How can an antibody hold a small protein surface where aromatic and aliphatic side chains lie among charges of both signs? Covering the nonpolar groups is favorable, but any polar group that loses its water needs a new partner. That is the problem posed by glutaredoxin from Trypanosoma, a small redox protein.

The target sequence is: MSQLSSMLGTHKAVMFSWVSCPYCVRAEKLLRPMTNDFKIYHVDQMSEGEALRKEIYEKYQHETVPAIFINGKFVGGCSDVEQLDCEGRLAPLLA

The binder, an antibody Fv, starts as: VH: EVKLEESGGGLVQPGGSMKLSCAASGFSISTSQVDWVRQSPEKGLEWVAEIRKGSKGAAIHYAESVKGRFTVSRDDSKSSVYLQMNSLRAEDTGIYYCSGRYFGYWGQGTLVTVSA VL: QVVLTQSPGIMSASPGEKVTITCSASSSVLFIYWFQQKPGTSPKLWIYSTSNLLSGVPARFRGSGSGTSYSLTISRMEAEDAATYYCQQISDTSSTFGGGTKLEIK

Structure prediction before any mutation:
């Protein structure tokens, strides 16, 4: 089991981010009111952070932050969760 | 260790051109954002341009004060970002910084003086 | 297009005094970043997302605000806090900085 797979299993929502990234800040402000079961990994402060980003890129073709997972499934970045919210599809995933 | 280093500044006459370089080490510029920010005593910090590769495709944006005159580009093989400045004006004078990881890291700056 | 107006432009504070620097936005923003800059050095990101201190920033610093009104507060001024502080807003296509506040020690 990869480290990424283990991390994805720890919380309903998991986000990989950089501390000062404004899109990560924006995504957090959307998600945090909707669920208490939410974990952010600041990959710019982790020794394994670049390896995790490389694995996410290899598996999901997503090379930027944030990288957001809900129920262990890749959702995308900030705009993708905002789109789900606009469509009324985000809250049911987090319920 | 993340490190950013600007170069290419100097004295130039109004209407002239200059190209600045930003060399990055310790992180990948191909998957991150680099911004150019300039500073003068009169205006303080002024954002100039961004270049990034996002999930929605490439994003290159300019401040209105430089749009049409400045062009940002990058060369991933040299881990470098460039700012081509054309039709320079006295108000473009200042210290030019490159910044990475969304303003978390800054170079030392390079001075550009536009004077007759 | 968002204009950030900082107040005051320059101020002095004695050691131990409370300091408040304001940043007013011409239209509503979601958050503000704050930078500290000392003479001869590059700006340092100090506070992100309005209220979150960067690692190594002393706990006497506090960021707050919402909408169009934001502030940076130092609960007890120390000599090392003398610097220029800038606020910043970041949108999808642009960014703007406030004009800066020069904070001096008395």

Structures and outcomes here are computed rather than measured, with each mutation's effect inferred from a predicted interface. Binder residues are marked VH or VL and numbered sequentially along each chain, and unmarked residues belong to the target. Each variant is compared with the baseline, the best design so far.

What happens when VL S49L replaces a small polar side chain in CDR-L2 with a branched hydrophobic one? The starting design has no reliable placement on the target, so the serine has no assignable partners. The variant ranks lower. Its placement is also uncertain, leaving no contacts to explain the result.

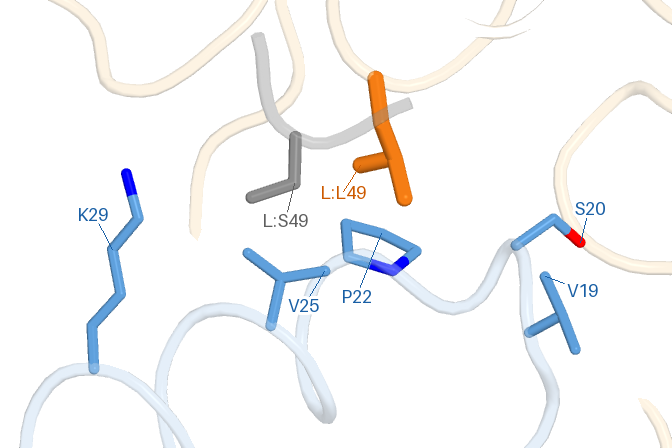
VL S49L is shown with target V19, S20, P22, V25 and K29, with the old side chain gray, the new one orange and target residues blue. Only one of the repeated predictions is pictured each time, with dashes for its possible hydrogen bonds; a bond that most other predictions lack is treated as absent in the text.

How does CDR-L1 respond to VL F31I, which trades an aromatic ring of unknown contacts for an aliphatic group? Predicted affinity falls. The complex remains unsettled, so we can only infer that hydrophobicity alone may not replace the shape of phenylalanine.

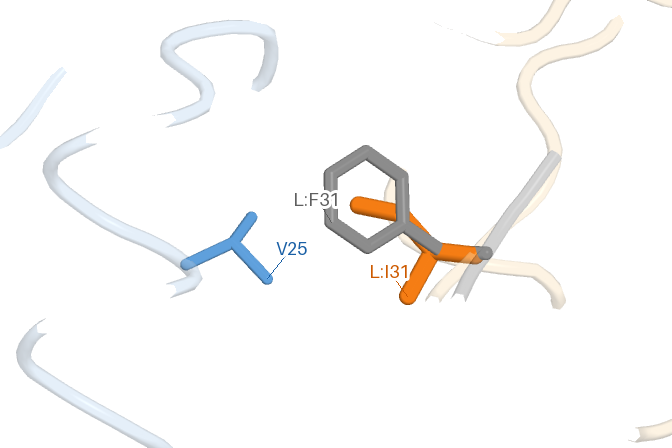
VL F31I appears with target V25, with the old binder laid onto the new pose.

What about VH R52H in CDR-H2 together with VL L54V in CDR-L2? Both shorten side chains whose partners are undefined, and the first also gives up most of a positive charge. The result is a predicted loss. No dependable pose emerges, and the two effects cannot be separated.

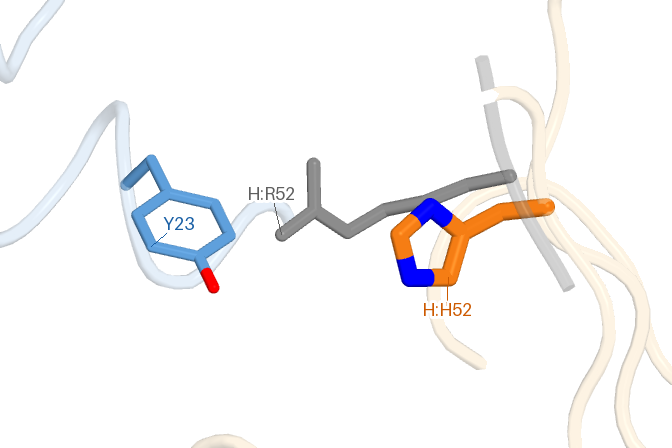
VH R52H is drawn with target Y23.

How does VH R52N fare alone, putting a neutral amide in place of that same arginine? It ranks about level with the baseline and is not kept. With neither design convincingly docked, the tie says little about what arginine could do in a formed interface.

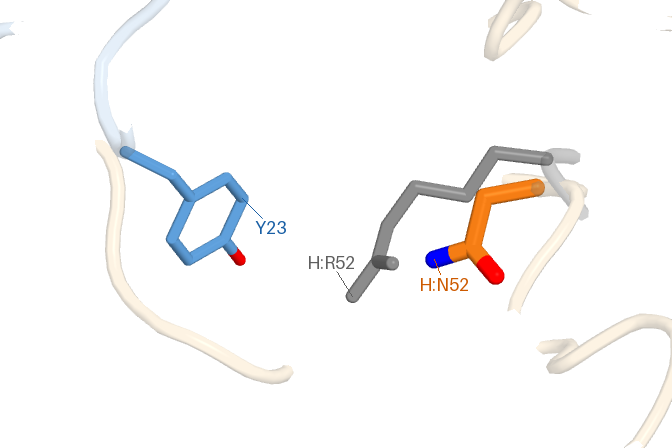
This view shows VH R52N and target Y23.

What follows from VH Q33M, which turns a CDR-H1 glutamine with no established partners into a nonpolar residue of similar length? The variant ranks lower, so the starting design remains the baseline. Methionine cannot be placed against the target either, and the cause stays open.

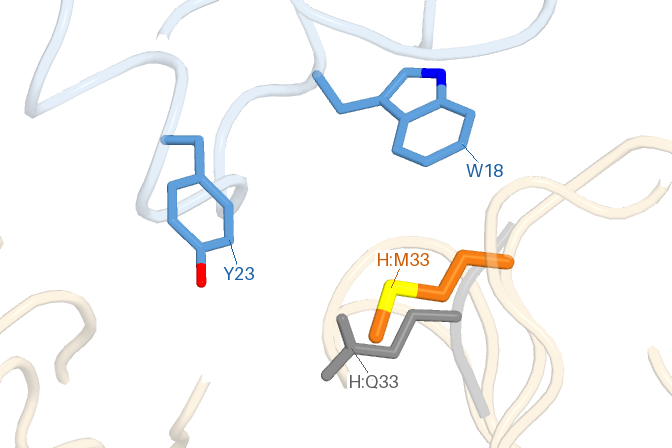
VH Q33M is shown with target W18 and Y23.

What if both third loops change, with VH R101K in CDR-H3 and VL D92G in CDR-L3? The first keeps a positive charge and the second removes a negative one, at positions with no trustworthy contacts so far. Predicted affinity drops. The pose is still uncertain, and either mutation or both could be responsible.

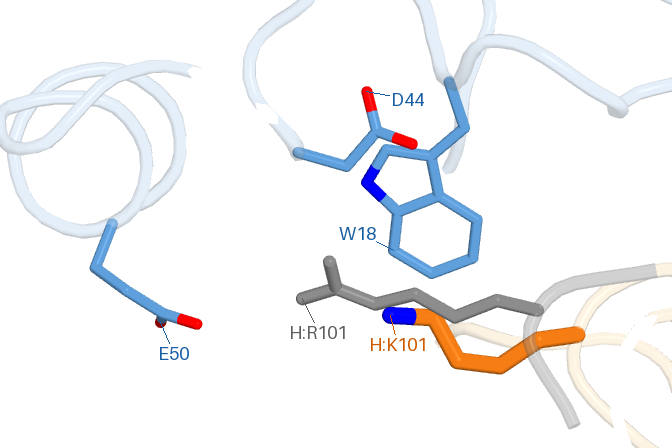
VH R101K appears with target W18, D44 and E50.

What does VH G104A do by adding a methyl group to a CDR-H3 glycine, whose contacts are likewise undefined? It brings a predicted gain and becomes the baseline. The antibody now takes a credible pose, in which the alanine only grazes S20. So slight a contact is unlikely to explain the change. Alanine allows fewer backbone conformations than glycine, so it may steady the loop in a shape that presents its neighbors to the target.

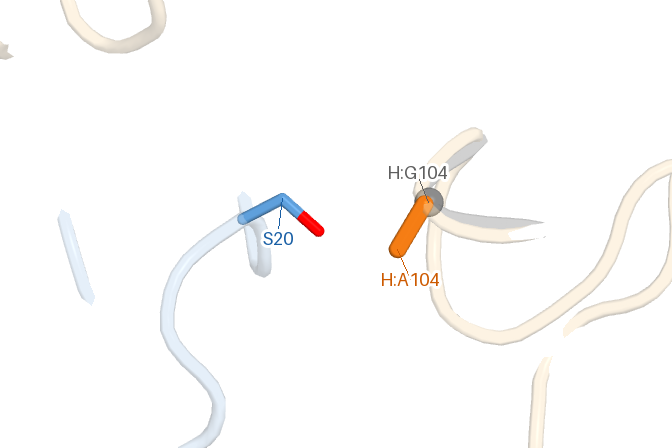
VH G104A is drawn with target S20.

What happens when VH Y102F removes a hydroxyl from CDR-H3? The tyrosine lies against W18, C21, P22 and Y23 and makes a backbone hydrogen bond to S20. The ranking is essentially unchanged, and the baseline keeps tyrosine. Phenylalanine preserves all of these contacts, although VH T31 loses a hydrogen bond to R53. In this background, the ring appears to do most of the work.

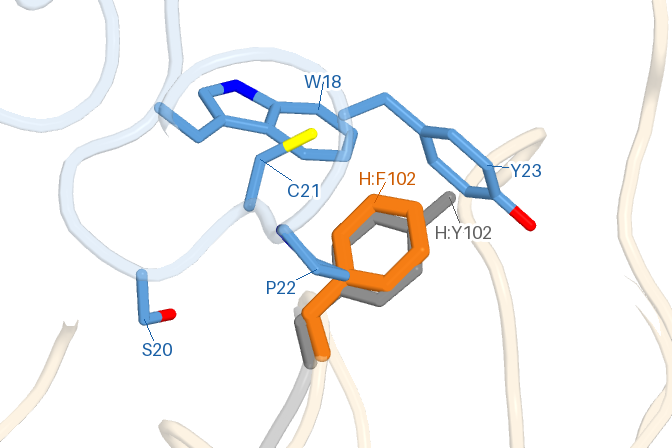
VH Y102F is shown with target W18, S20, C21, P22 and Y23.

And what of adding a hydroxyl, through VL F31Y? This CDR-L1 phenylalanine rests on P22, V25 and K29. The predicted loss is large, and the antibody no longer has a dependable pose. The hydroxyl may lack room or a polar partner. Since isoleucine also lost ground here, the position seems to prefer a flat, wholly nonpolar ring.

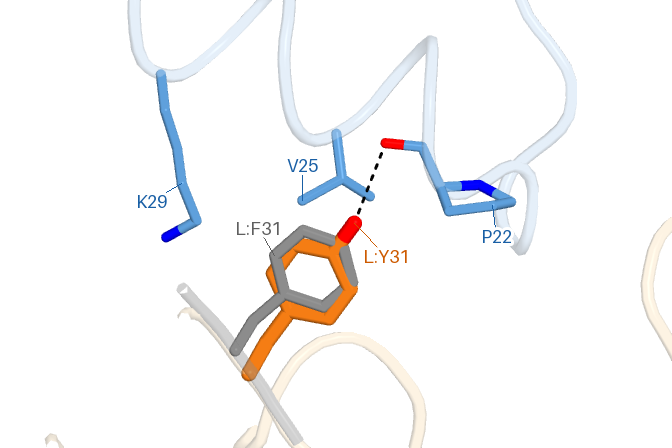
VL F31Y appears with target P22, V25 and K29.

How does the interface take a charge reversal, VH R101D? The CDR-H3 arginine leans on W18, makes a backbone hydrogen bond to S20 and forms a salt bridge with E50. Predicted affinity falls sharply, and the docking becomes unreliable. Aspartate would probably be repelled by E50, and it is too short to cover the tryptophan as arginine does. The earlier lysine variant kept the charge, but its second mutation prevents a clean comparison.

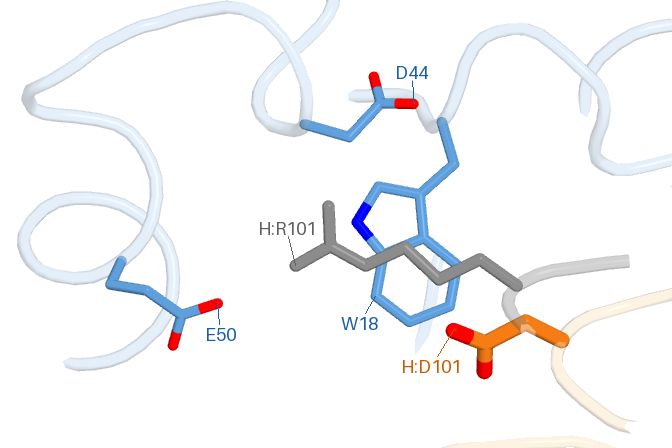
VH R101D is drawn with target W18, D44 and E50.

What comes of VH Y102I, which offers a branched aliphatic group where tyrosine meets W18, C21, P22 and Y23? This variant ranks far lower and has no settled placement. Given that phenylalanine was tolerated, the likely missing feature is the broad ring face. Branching near the backbone might also disturb the hydrogen bond to S20.

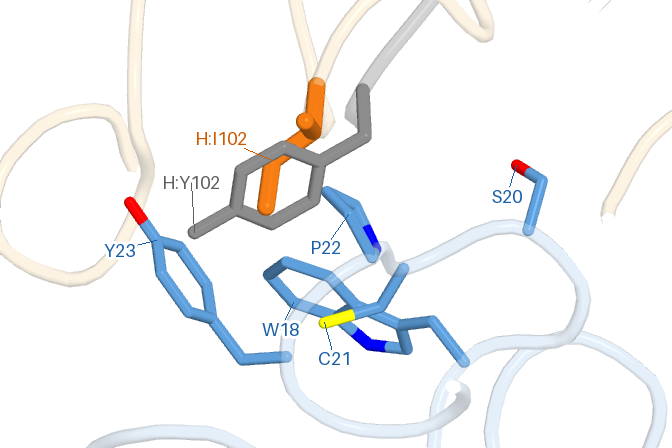
This view shows VH Y102I with target W18, S20, C21, P22 and Y23.

How does a long, flexible side chain fare in CDR-L2, through VL S49M? In the baseline, the serine touches V25. The outcome is a large predicted loss, with no pose firm enough to assign methionine any contacts. Both leucine and methionine have now ranked below serine, which suggests that space is tight. A hydrophobic neighbor does not always leave room for a larger hydrophobic partner.

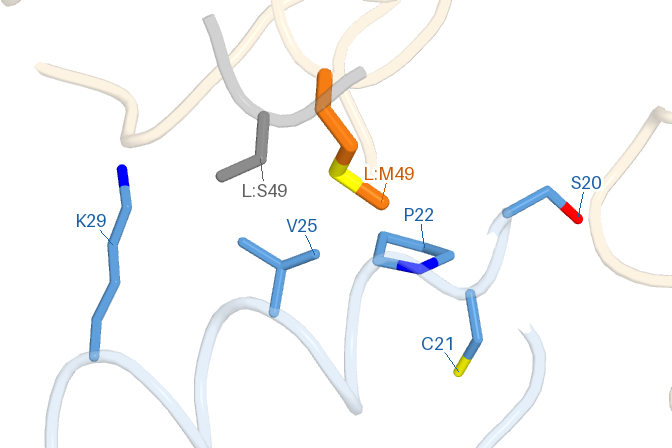
VL S49M is shown with target S20, C21, P22, V25 and K29.

What if VH Y102D presents a carboxylate to the patch of W18, C21, P22 and Y23 that tyrosine covers? Predicted affinity falls steeply, and the complex loses its defined arrangement. Like isoleucine, aspartate lacks the ring, and it probably adds the cost of stripping water from a charge beside a largely nonpolar surface.

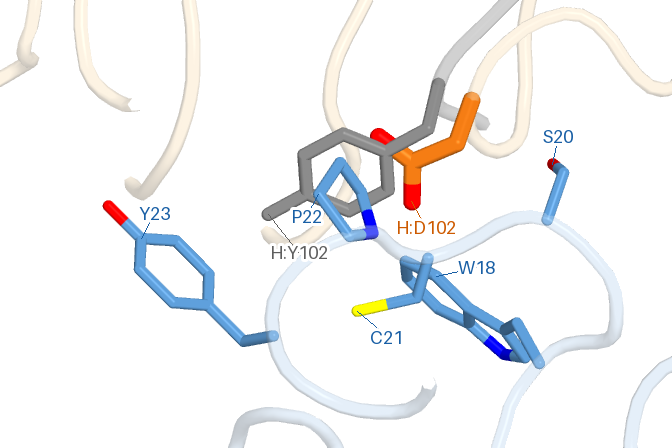
VH Y102D appears with target W18, S20, C21, P22 and Y23.

In CDR-H1, what does VH S32L do by enlarging a serine that contacts W18? It makes no real difference to the ranking and is set aside. Leucine finds no consistent partner on the target, while the neighboring VH T31 loses its hydrogen bond to R53 and its contact with E63. The added nonpolar surface apparently goes unused, and the threonine contacts seem dispensable.

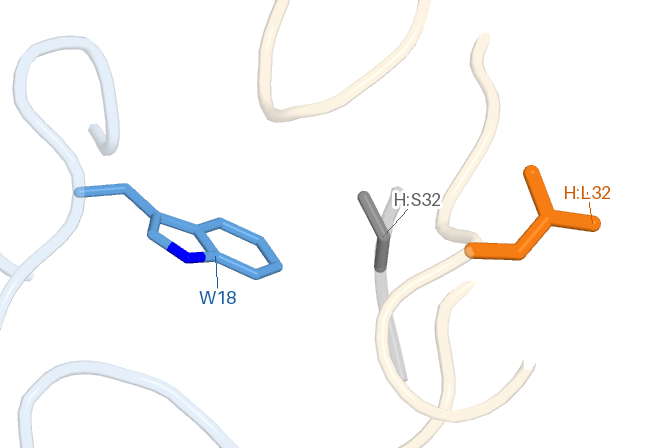
VH S32L is drawn with target W18.

What happens if the same serine beside W18 takes a negative charge, through VH S32D? Predicted affinity rises, and the mutation joins VH G104A in the baseline. Aspartate keeps the W18 contact and forms a salt bridge with R53, while VH T31 again lets go of R53 and E63. Leucine gave up the same threonine contacts without a gain, so the new charge pair is the likely benefit.

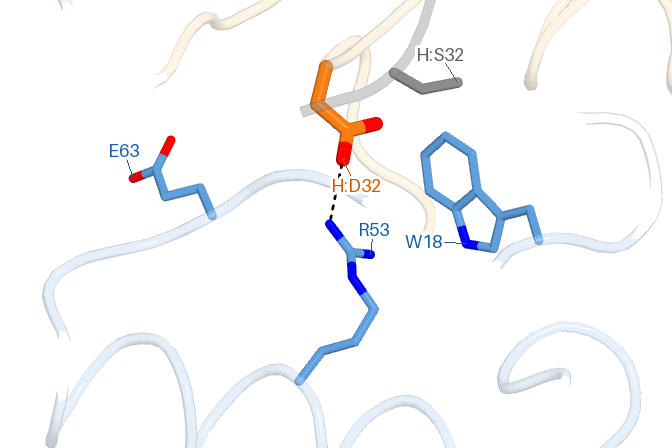
VH S32D is shown with target W18, R53 and E63.

What results from pairing VH S55E in CDR-H2 with VL N52T in CDR-L2? Neither original residue keeps a regular contact with the target. The variant ranks higher, and both mutations are carried forward. The glutamate makes a hydrogen bond to S79, although it also comes near the like charge of D80, and the threonine stays out of steady contact. The new bond plausibly outweighs the repulsion, but neither mutation is tested alone, so the gain belongs to the pair.

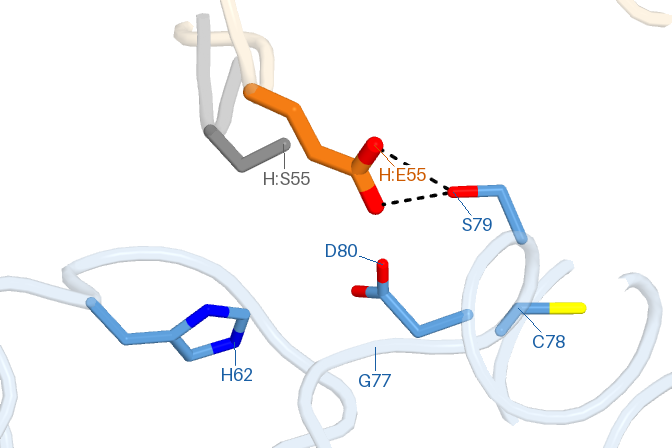
VH S55E appears with target H62, G77, C78, S79 and D80.

How does VH Y102F fare on this updated baseline? The tyrosine still covers W18, C21, P22 and Y23, with its backbone hydrogen bond to S20. This time there is a predicted loss, and tyrosine stays. Phenylalanine keeps the packing but loses the S20 bond, while VH D32 regains a W18 contact that had lapsed in the baseline. Because the lost bond involves backbone, the hydroxyl may act indirectly, by influencing how the loop sits. A mutation that is neutral in one background can carry a cost in another.

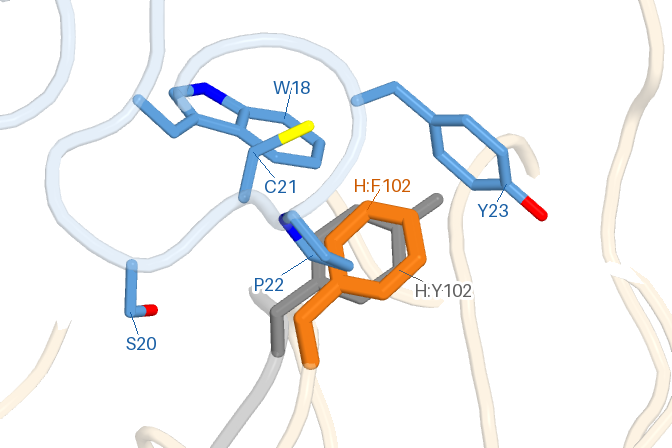
VH Y102F is drawn with target W18, S20, C21, P22 and Y23.

The best design overall carries VH G104A, VH S32D, VH S55E and VL N52T. It ranks far above the start, and its interface is predicted with moderate confidence.

Its sequence is: VH: EVKLEESGGGLVQPGGSMKLSCAASGFSISTDQVDWVRQSPEKGLEWVAEIRKGEKGAAIHYAESVKGRFTVSRDDSKSSVYLQMNSLRAEDTGIYYCSGRYFAYWGQGTLVTVSA VL: QVVLTQSPGIMSASPGEKVTITCSASSSVLFIYWFQQKPGTSPKLWIYSTSTLLSGVPARFRGSGSGTSYSLTISRMEAEDAATYYCQQISDTSSTFGGGTKLEIK

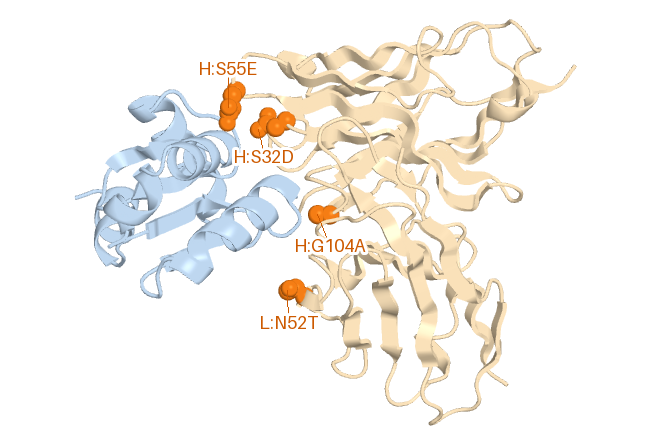
The whole final complex shows the target in pale blue and the binder in pale orange, with side chains that differ from the start as orange spheres.

What, then, does this target want from a binder? The predictions favor aromatic rings at the center: tyrosine at VH 102 over W18, C21, P22 and Y23, and phenylalanine at VL 31 against P22, V25 and K29. They also favor arginine at VH 101 to reach both W18 and E50, a small residue at VL 49, and alanine over glycine at VH 104. VL Y33, VL Y48 and VL I90 add modelled contacts around this center, though no variant tests them.

At the rim, the predictions favor complementary polar groups, most clearly aspartate at VH 32 opposite R53, and possibly glutamate at VH 55 beside S79. The final model also pairs VH K53 with E63 and VL D92 with R26, while VH R52 and VL D92 make hydrogen bonds to Y23, but the individual worth of these contacts is unknown. The changes to avoid are removing either central ring, adding a hydroxyl at VL 31, placing a bulky hydrophobic residue at VL 49, and putting an acid at VH 101 or VH 102.